A glutamate sits midway along a strand of the phage head-tail adapter protein from Macrococcus, offering both its backbone and its acidic side chain to the nanobody modelled against it. All structures and binding outcomes described here are computed predictions, and none comes from an assay.

Target sequence: MDKDRATFYKSVSAYDPKQSKTVTQLSEIATYPCMVTGLSNKRQLETFGNLTSADAVIRLINKDITGATHVLINSKKYRVAKISDYQTDQVVYIKEVQSW

Starting nanobody: EVQLLESGGGLVQPGGSLRLSCAASGFTLEEYAMSWVRQAPGKGPEWVSGIGSFLGTTYYARSVKGRFTISRDNSKNTLYLQMNSLRAEDTAVYYCARTNLIILNGPRSYRVVYRGQGTLVTVSS

Predicted starting complex, target first:
Amino acid sequence: MDKDRATFYKSVSAYDPKQSKTVTQLSEIATYPCMVTGLSNKRQLETFGNLTSADAVIRLINKDITGATHVLINSKKYRVAKISDYQTDQVVYIKEVQSW
Amino acid sequence: EVQLLESGGGLVQPGGSLRLSCAASGFTLEEYAMSWVRQAPGKGPEWVSGIGSFLGTTYYARSVKGRFTISRDNSKNTLYLQMNSLRAEDTAVYYCARTNLIILNGPRSYRVVYRGQGTLVTVSS
Repeated sequence: MDKDRATFYKSVSAYDPKQSKTVTQLSEIATYPCMVTGLSNKRQLETFGNLTSADAVIRLINKDITGATHVLINSKKYRVAKISDYQTDQVVYIKEVQSW
Repeated sequence: EVQLLESGGGLVQPGGSLRLSCAASGFTLEEYAMSWVRQAPGKGPEWVSGIGSFLGTTYYARSVKGRFTISRDNSKNTLYLQMNSLRAEDTAVYYCARTNLIILNGPRSYRVVYRGQGTLVTVSS
């Protein structure tokens, strides 16, 4: 369980001169060991007011995930729904998605 | 407290080899994407090679592919660049860098988060 790895990414906007427009790219931040746990309906409603914003939570201790928007765990793709900082701990609420 | 200290540069003849080292402190090197970036006299910085976090997928600029090998030793928290078949155009200051690698919507690119002071490689007859 604590042997799982989460790779964190942030979305960045970049101007592509060939297309003459801004495109969205994903920039790899880091890969950290993690524990992934499910979310109860109670916790989802307390945190988001609905049951659709997040599927799971990642707990980290003293890790830099500044600006994280996307997470990859065991080949599954997630979006970050919310990050809660508790002094030294981070709780990252994630929603599984089919594609980025 | 993040520190990157490069070493191993020097003077070498064309066709020769050098191995660069980068000792990292203040962070776990395996957790982050790392790169080598070089800057030749009078020119802008050029990305040379990168290695992704954890799984360690390696990437190379076309100008060095087949000649340079990036690697790391996680037990020593050290990044390496093995440079073979060196050419005069490889003359530059080489920097070890913690970088963000771009993985979506375009060619591989990078943004430097931290870098060291650099080590000079001179390739000359």

Residues are numbered sequentially along each chain, not by an antibody scheme, which makes that glutamate Glu28. In the nanobody's CDR3, Leu101 and Ile103 pair backbone to backbone with target Glu28 and Leu26. In CDR2, Ser53 hydrogen-bonds to target Glu28 and Thr31, while in CDR1, Glu31 and Tyr32 lie against the target's own Tyr32. Each step mutates the reference, meaning the best design so far, and is compared with it.

Step 1 introduces p.Ala33Pro in CDR1, which scores above the starting design and becomes the reference. Alanine only grazes target Glu28, whereas proline rests against it. The ring probably fills space there and may also stiffen the loop. The gain comes even though binder Asn105 loses its hydrogen bonds to target Thr24 and Gln25.

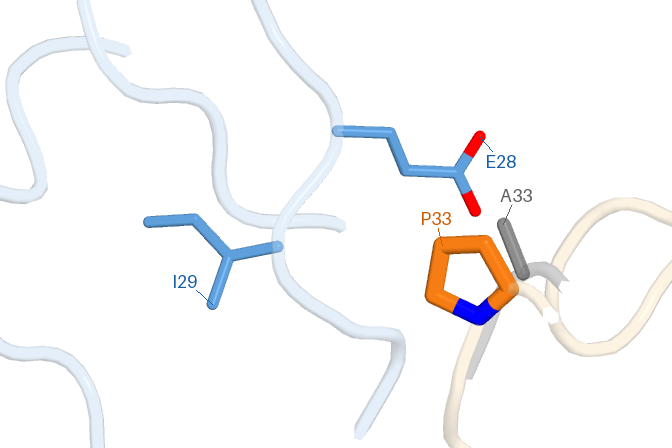
The p.Ala33Pro mutation beside target Glu28 and Ile29, with the old side chain in gray, the new one in orange and target residues in blue. Throughout, dashed lines are the polar contacts of just the one model drawn; the discussion ignores those that don't recur across predictions.

Step 2 combines p.Gly52Arg with p.Asn100Phe, a pair that is predicted to be beneficial and is kept. Both old residues hardly reach the target. Arg52 now forms a salt bridge with target Glu28 and a hydrogen bond with Tyr9, while Phe100 lies against target Lys10 and Ile29. Both sites seem to have room for larger side chains, though their contributions cannot be separated. Binder Arg111 also ends up near the like charge of target Lys10.

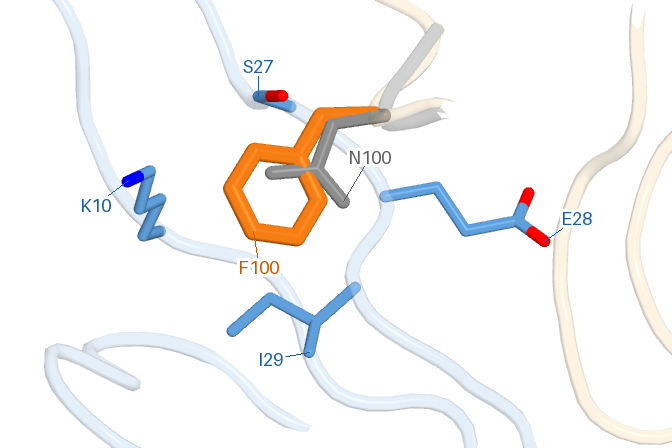
The p.Asn100Phe mutation with target Lys10, Ser27, Glu28 and Ile29.

In step 3, p.Pro33Leu and p.Ser53Pro score far below the reference and are dropped. No reliable complex is predicted, so there are no new contacts to inspect. Proline lacks both the hydroxyl and the backbone NH of Ser53, which bonds to target Glu28 and Thr31. That is a plausible cause, but leucine at binder position 33 may contribute.

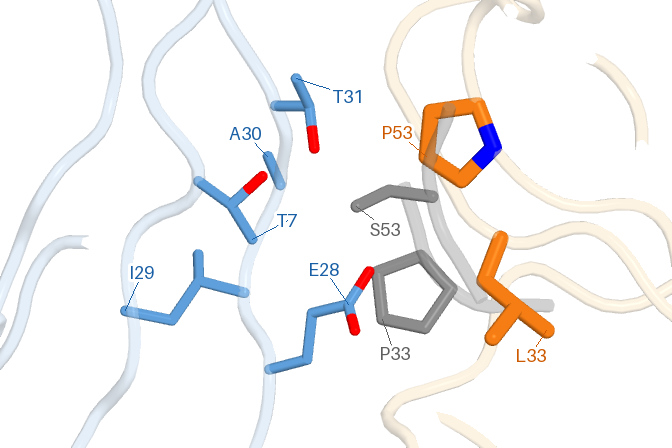
The p.Ser53Pro and p.Pro33Leu mutations with target Thr7 and Glu28 through Thr31.

Step 4, p.Leu101Thr, is predicted to be neutral, and the reference keeps leucine. Either residue makes the same backbone hydrogen bond with target Glu28. A contact made through the main chain can survive a change of side chain, which probably explains the tolerance.

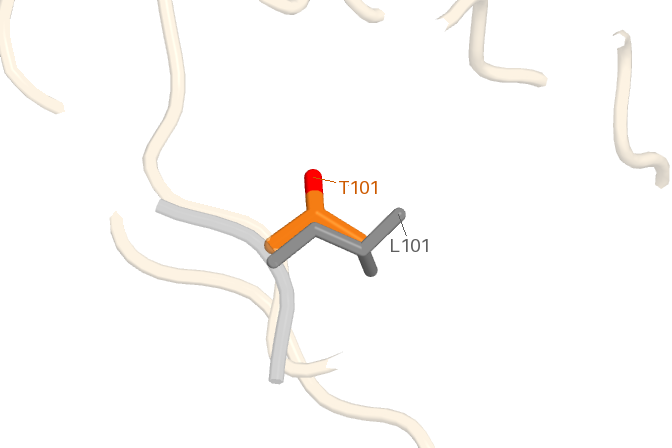
The p.Leu101Thr mutation, with no target residue close enough to be drawn.

Step 5 pairs p.Ser53Val with p.Ile103Trp and is predicted to be strongly deleterious, so neither is kept. Again the nanobody cannot be placed with confidence. Valine cannot reproduce serine's side-chain hydrogen bonds, and tryptophan adds bulk where the binder pairs with target Leu26. Suspicion falls on Ser53, which also changes in step 3, but neither step isolates it.

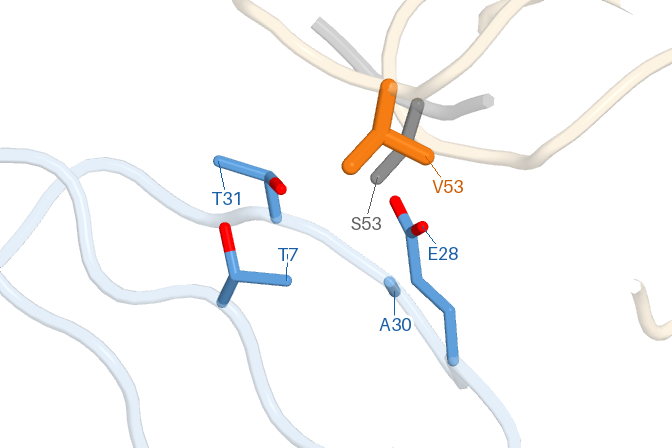
The p.Ser53Val mutation among target Thr7, Glu28, Ala30 and Thr31.

With p.Phe54Tyr and p.Ile102Pro, step 6 scores above the reference and replaces it. Tyr54 covers target Arg5 and Thr31 as phenylalanine does, while Pro102 largely gives up isoleucine's packing against target Val12, Gln25 and Ser27. The contacts do not explain the gain. One possibility is that proline steadies CDR3 between its two backbone-pairing residues.

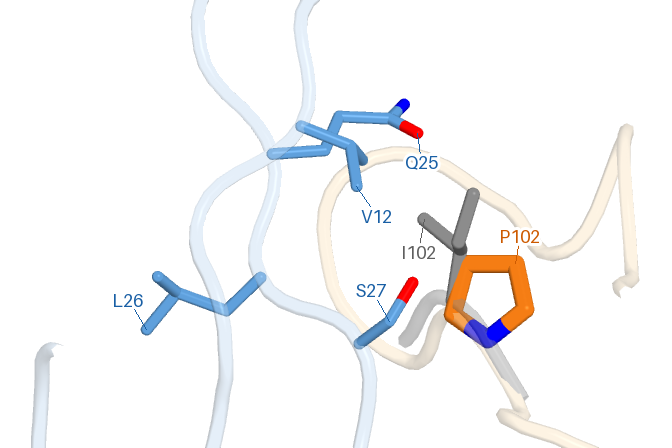
The p.Ile102Pro mutation near target Val12, Gln25, Leu26 and Ser27.

Step 7 applies p.Arg52Gly and p.Phe100Asn, and the result scores far below the reference, which stands. Restoring the starting residues removes the bonds to target Glu28 and Tyr9, along with the packing against Lys10 and Ile29. This mirrors step 2 and supports the idea that at least one of these sites needs filling.

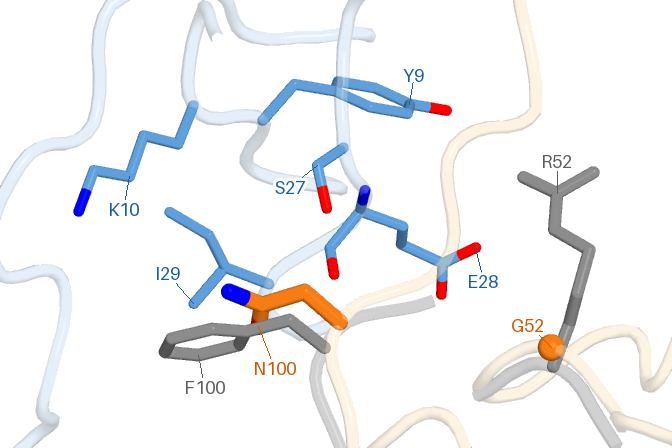
The p.Phe100Asn and p.Arg52Gly mutations with target Tyr9, Lys10 and Ser27 through Ile29.

The mutations of step 8, p.Glu31Tyr and p.Arg111Glu, are predicted to be beneficial and are carried forward. Tyr31 gives up a salt bridge to target Lys63, but keeps the backbone bond to Thr31 and extends its packing from target Tyr32 to Pro33. Glu111 turns a likely repulsion from target Lys10 into a salt bridge, and binder Arg98 gains another with target Asp64. Added surface and better-matched charges may both help.

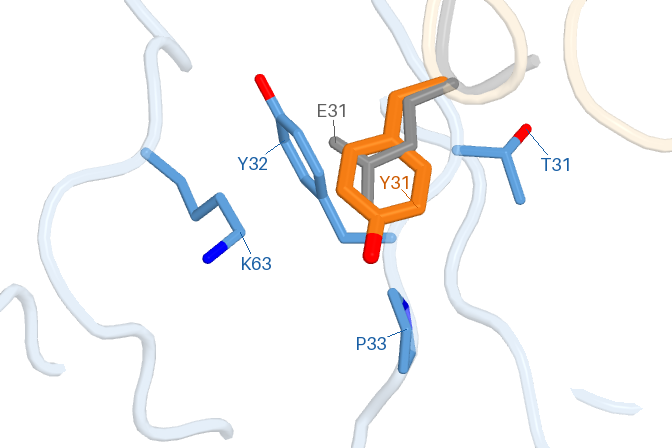
The p.Glu31Tyr mutation beside target Thr31, Tyr32, Pro33 and Lys63.

Step 9 brings p.Tyr32His and p.Thr99Arg, which score far below the reference and are discarded. His32 still lies against target Ala30 and Tyr32 but loses the hydrogen bond to the latter. Arg99, like threonine, scarcely meets target Glu28, so it adds bulk and charge with no clear partner. Binder Ser53 also loses its bond to the backbone of target Thr31. Either mutation could be responsible.

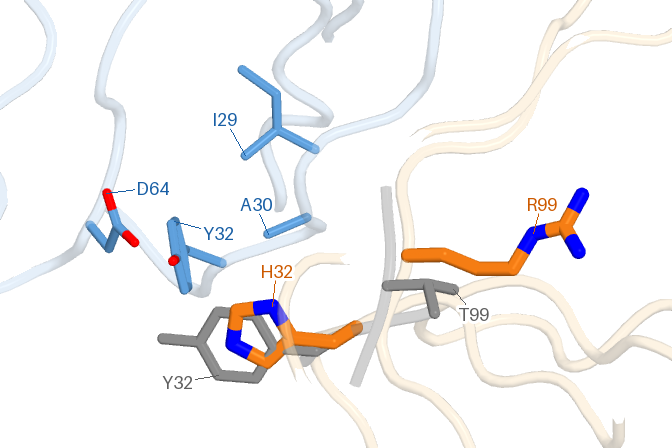
The p.Tyr32His and p.Thr99Arg mutations with target Ile29, Ala30, Tyr32 and Asp64.

In step 10, p.Pro33Asn with p.Asn105Pro is predicted to be strongly deleterious and is not kept. Asn33 trades proline's packing against target Glu28 and Ile29 for a hydrogen bond to the Glu28 backbone. Meanwhile, binder Arg52 loses its bond to target Tyr9, and binder Ser53 its backbone bond to Glu28. A new hydrogen bond may thus cost existing ones. Binder position 105 has no stable contact either way, though proline could distort its loop.

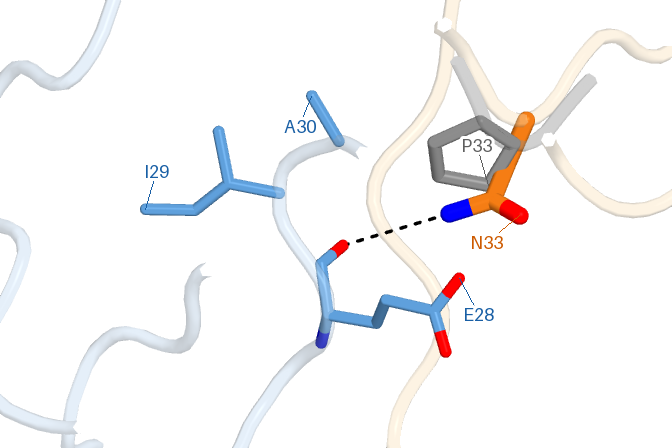
The p.Pro33Asn mutation next to target Glu28, Ile29 and Ala30.

Step 11, p.Ile103Phe with p.Ser109Tyr, scores about level with the reference, which is unchanged. Phe103 keeps isoleucine's contacts and also reaches target Trp100, while Tyr109 exchanges a hydrogen bond to target Gln25 for packing against Val12 and Ser27. Binder Pro107 gains contacts too, but Arg52 loses its bond to target Tyr9. Gains and losses may cancel.

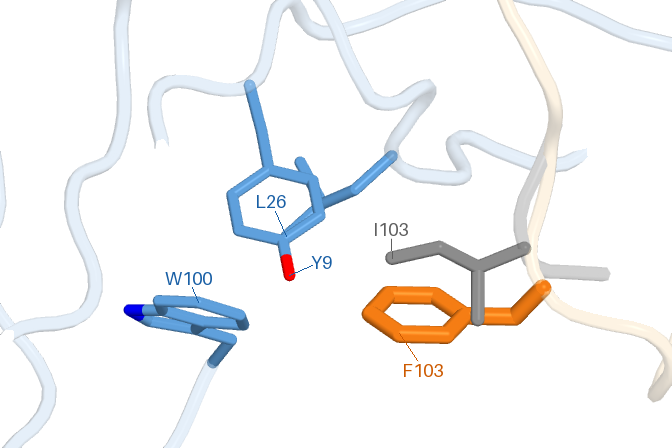
The p.Ile103Phe mutation among target Tyr9, Leu26 and Trp100.

Step 12 introduces p.Tyr54Gly and p.Leu104Asn, which are predicted to be neutral and are not adopted. Glycine removes the ring that covers target Arg5 and Thr31, and binder position 104 has little contact to lose. The ring therefore appears dispensable, unless asparagine compensates in a way the contacts do not show.

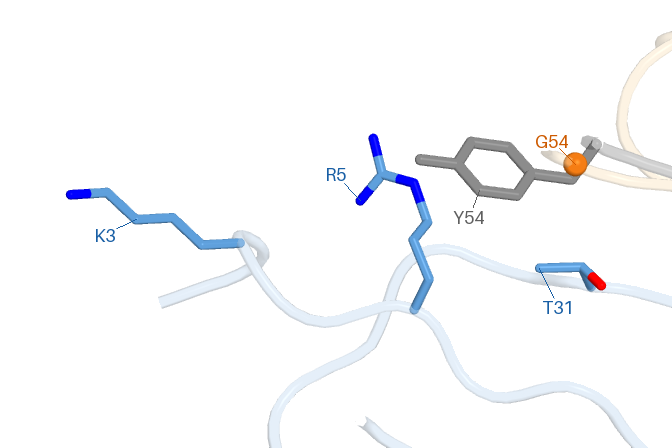
The p.Tyr54Gly mutation near target Lys3, Arg5 and Thr31.

With p.Tyr54Leu and p.Leu101Thr, step 13 scores far below the reference and is set aside. Both positions keep their contacts, and only the packing of binder Arg52 against target Glu28 disappears. That hardly explains so large a drop, given that Thr101 is neutral in step 4 and Gly54 is tolerated in step 12. Leucine may fit poorly, or threonine may behave differently in this later design.

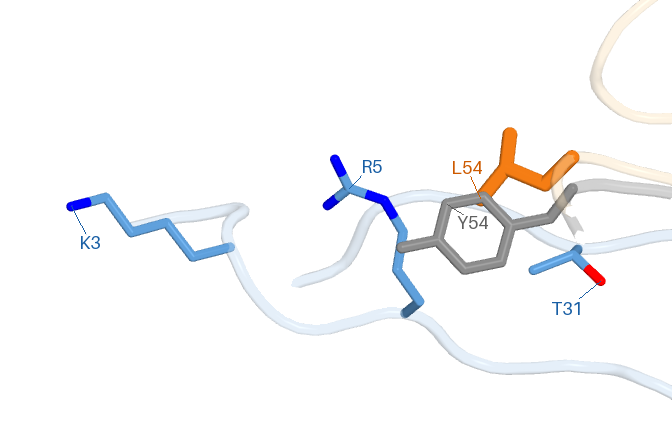
The p.Tyr54Leu mutation near target Lys3, Arg5 and Thr31.

Step 14 joins p.Tyr31Asn to p.Ile103Trp and is predicted to be deleterious, leaving the reference in place. Asn31 keeps the backbone bond but no longer reaches target Pro33. Trp103 adds contacts with target Leu72 and Trp100, so touching more residues is no guarantee of improvement. Because a complex is still predicted with tryptophan here, valine at binder position 53 becomes the likelier cause in step 5.

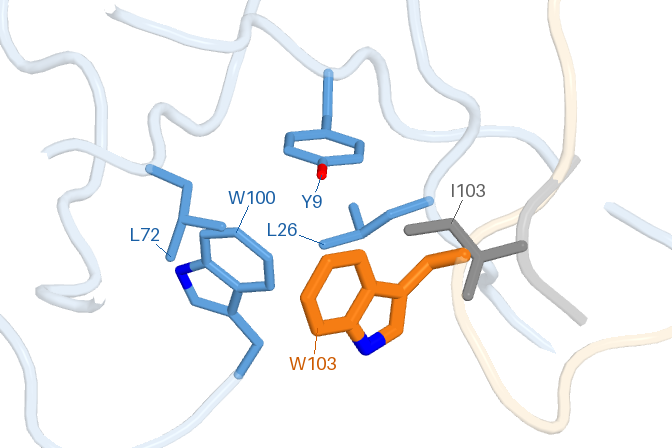
The p.Ile103Trp mutation among target Tyr9, Leu26, Leu72 and Trp100.

In step 15, p.Tyr31Ser and p.Pro102Tyr score below the reference and are dropped. Ser31 adds a hydrogen bond to the backbone of target Thr31 but loses touch with target Pro33, while Tyr102 settles against target Val12 and Ser27. Binder Ser53 and Arg98 both lose contacts. Together with step 14, this suggests that a ring is useful at binder position 31, although each step carries a second mutation.

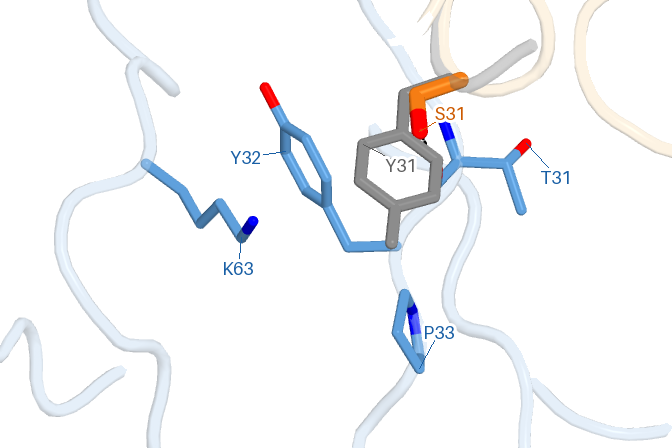
The p.Tyr31Ser mutation beside target Thr31, Tyr32, Pro33 and Lys63.

Step 16, p.Arg52Tyr with p.Phe100Tyr, is predicted to be beneficial and becomes the reference. Tyr52 stays against target Glu28, without arginine's salt bridge or its bond to Tyr9. Tyr100 preserves the packing against target Lys10 and Ile29 and adds a hydrogen bond to Asp64. Binder position 52 thus seems not to need a positive charge, and covering the glutamate may be enough.

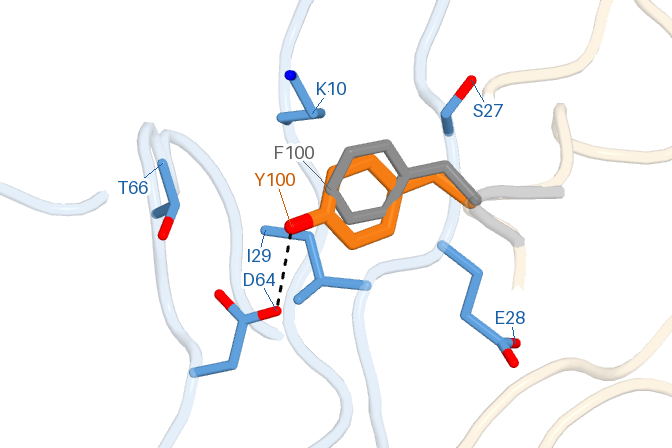
The p.Phe100Tyr mutation with target residues including Lys10, Ile29 and Asp64.

The pair in step 17, p.Tyr32Phe and p.Ser53Arg, scores far below the reference and is discarded. Phe32 lacks the hydroxyl that bonds to target Tyr32. Arg53 loses serine's side-chain bonds to target Glu28 and Thr31 and brings a positive charge close to target Arg5. Binder Tyr54 also shifts off Arg5 and Thr31. The missing hydroxyls and the repulsion could each contribute.

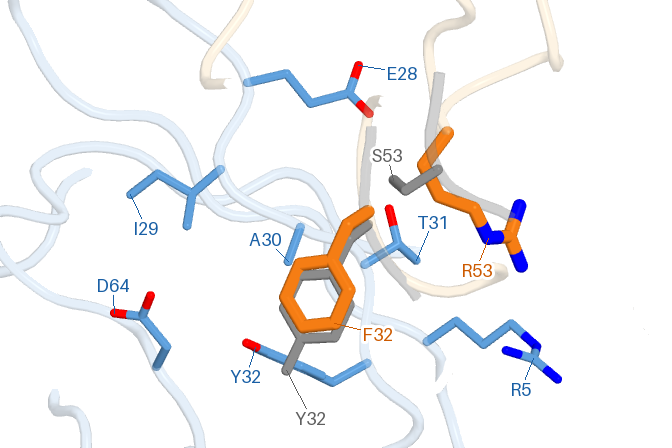
The p.Ser53Arg and p.Tyr32Phe mutations with target Arg5, Glu28 through Tyr32, and Asp64.

Step 18 makes p.Tyr32Ile and p.Tyr100Phe, which are predicted to be strongly deleterious and are not kept. Ile32 only brushes target Ala30 and Tyr32, losing both packing and a hydrogen bond. Phe100 keeps its packing but loses the bond to target Asp64. Since phenylalanine serves there in earlier references, isoleucine probably accounts for more of the drop, though the two are not separated.

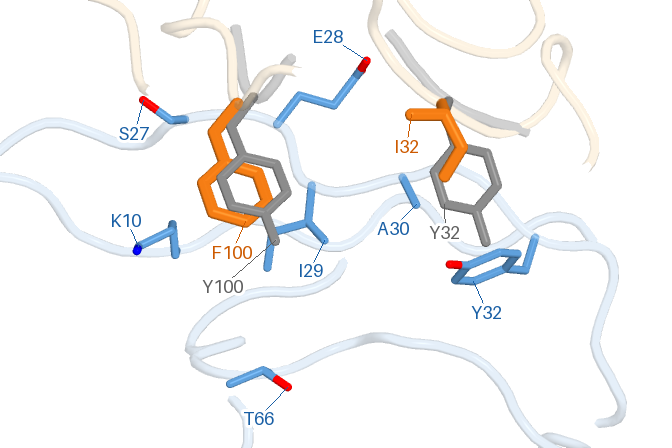
The p.Tyr100Phe and p.Tyr32Ile mutations with target residues including Lys10, Ile29, Ala30 and Tyr32.

The best design overall is that of step 16, which scores far above the start and has a confidently predicted interface. It carries p.Glu31Tyr, p.Ala33Pro, p.Gly52Tyr, p.Phe54Tyr, p.Asn100Tyr, p.Ile102Pro and p.Arg111Glu.

Final nanobody: EVQLLESGGGLVQPGGSLRLSCAASGFTLEYYPMSWVRQAPGKGPEWVSGIYSYLGTTYYARSVKGRFTISRDNSKNTLYLQMNSLRAEDTAVYYCARTYLPILNGPRSYEVVYRGQGTLVTVSS

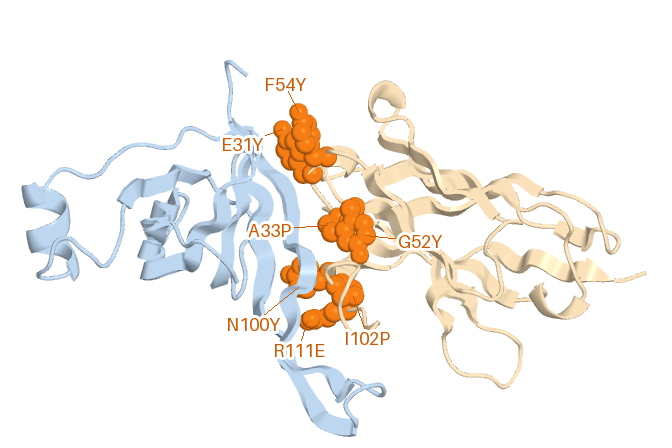
The whole final complex, with the target in pale blue, the binder in pale orange and side chains that differ from the start as orange spheres.

Against this target, the predictions favor a binder that follows the strand from Leu26 to Pro33, held by backbone hydrogen bonds from binder positions 31, 101 and 103. At the center, they favor a small hydroxyl-bearing serine at binder position 53, a tyrosine at 32 that both packs and hydrogen-bonds, and a proline at 33. Every variant that replaces one of these scores far lower, although always alongside a second mutation.

Around that center, the favored binder has a large side chain at 52 over target Glu28, and aromatic rings at 31, over target Tyr32 and Pro33, and at 100, over target Lys10 and Ile29, where a hydroxyl can reach Asp64. It also has an acid at 111 facing target Lys10 and a proline at 102, each of which arrives as half of a beneficial pair. Extra bulk at binder position 103 shows no predicted advantage, and the evidence at 54 is mixed. The predictions argue against shrinking positions 52 and 100 together, placing positive charges beside target Arg5 or Lys10, and giving up the central hydrogen bonds for new contacts elsewhere.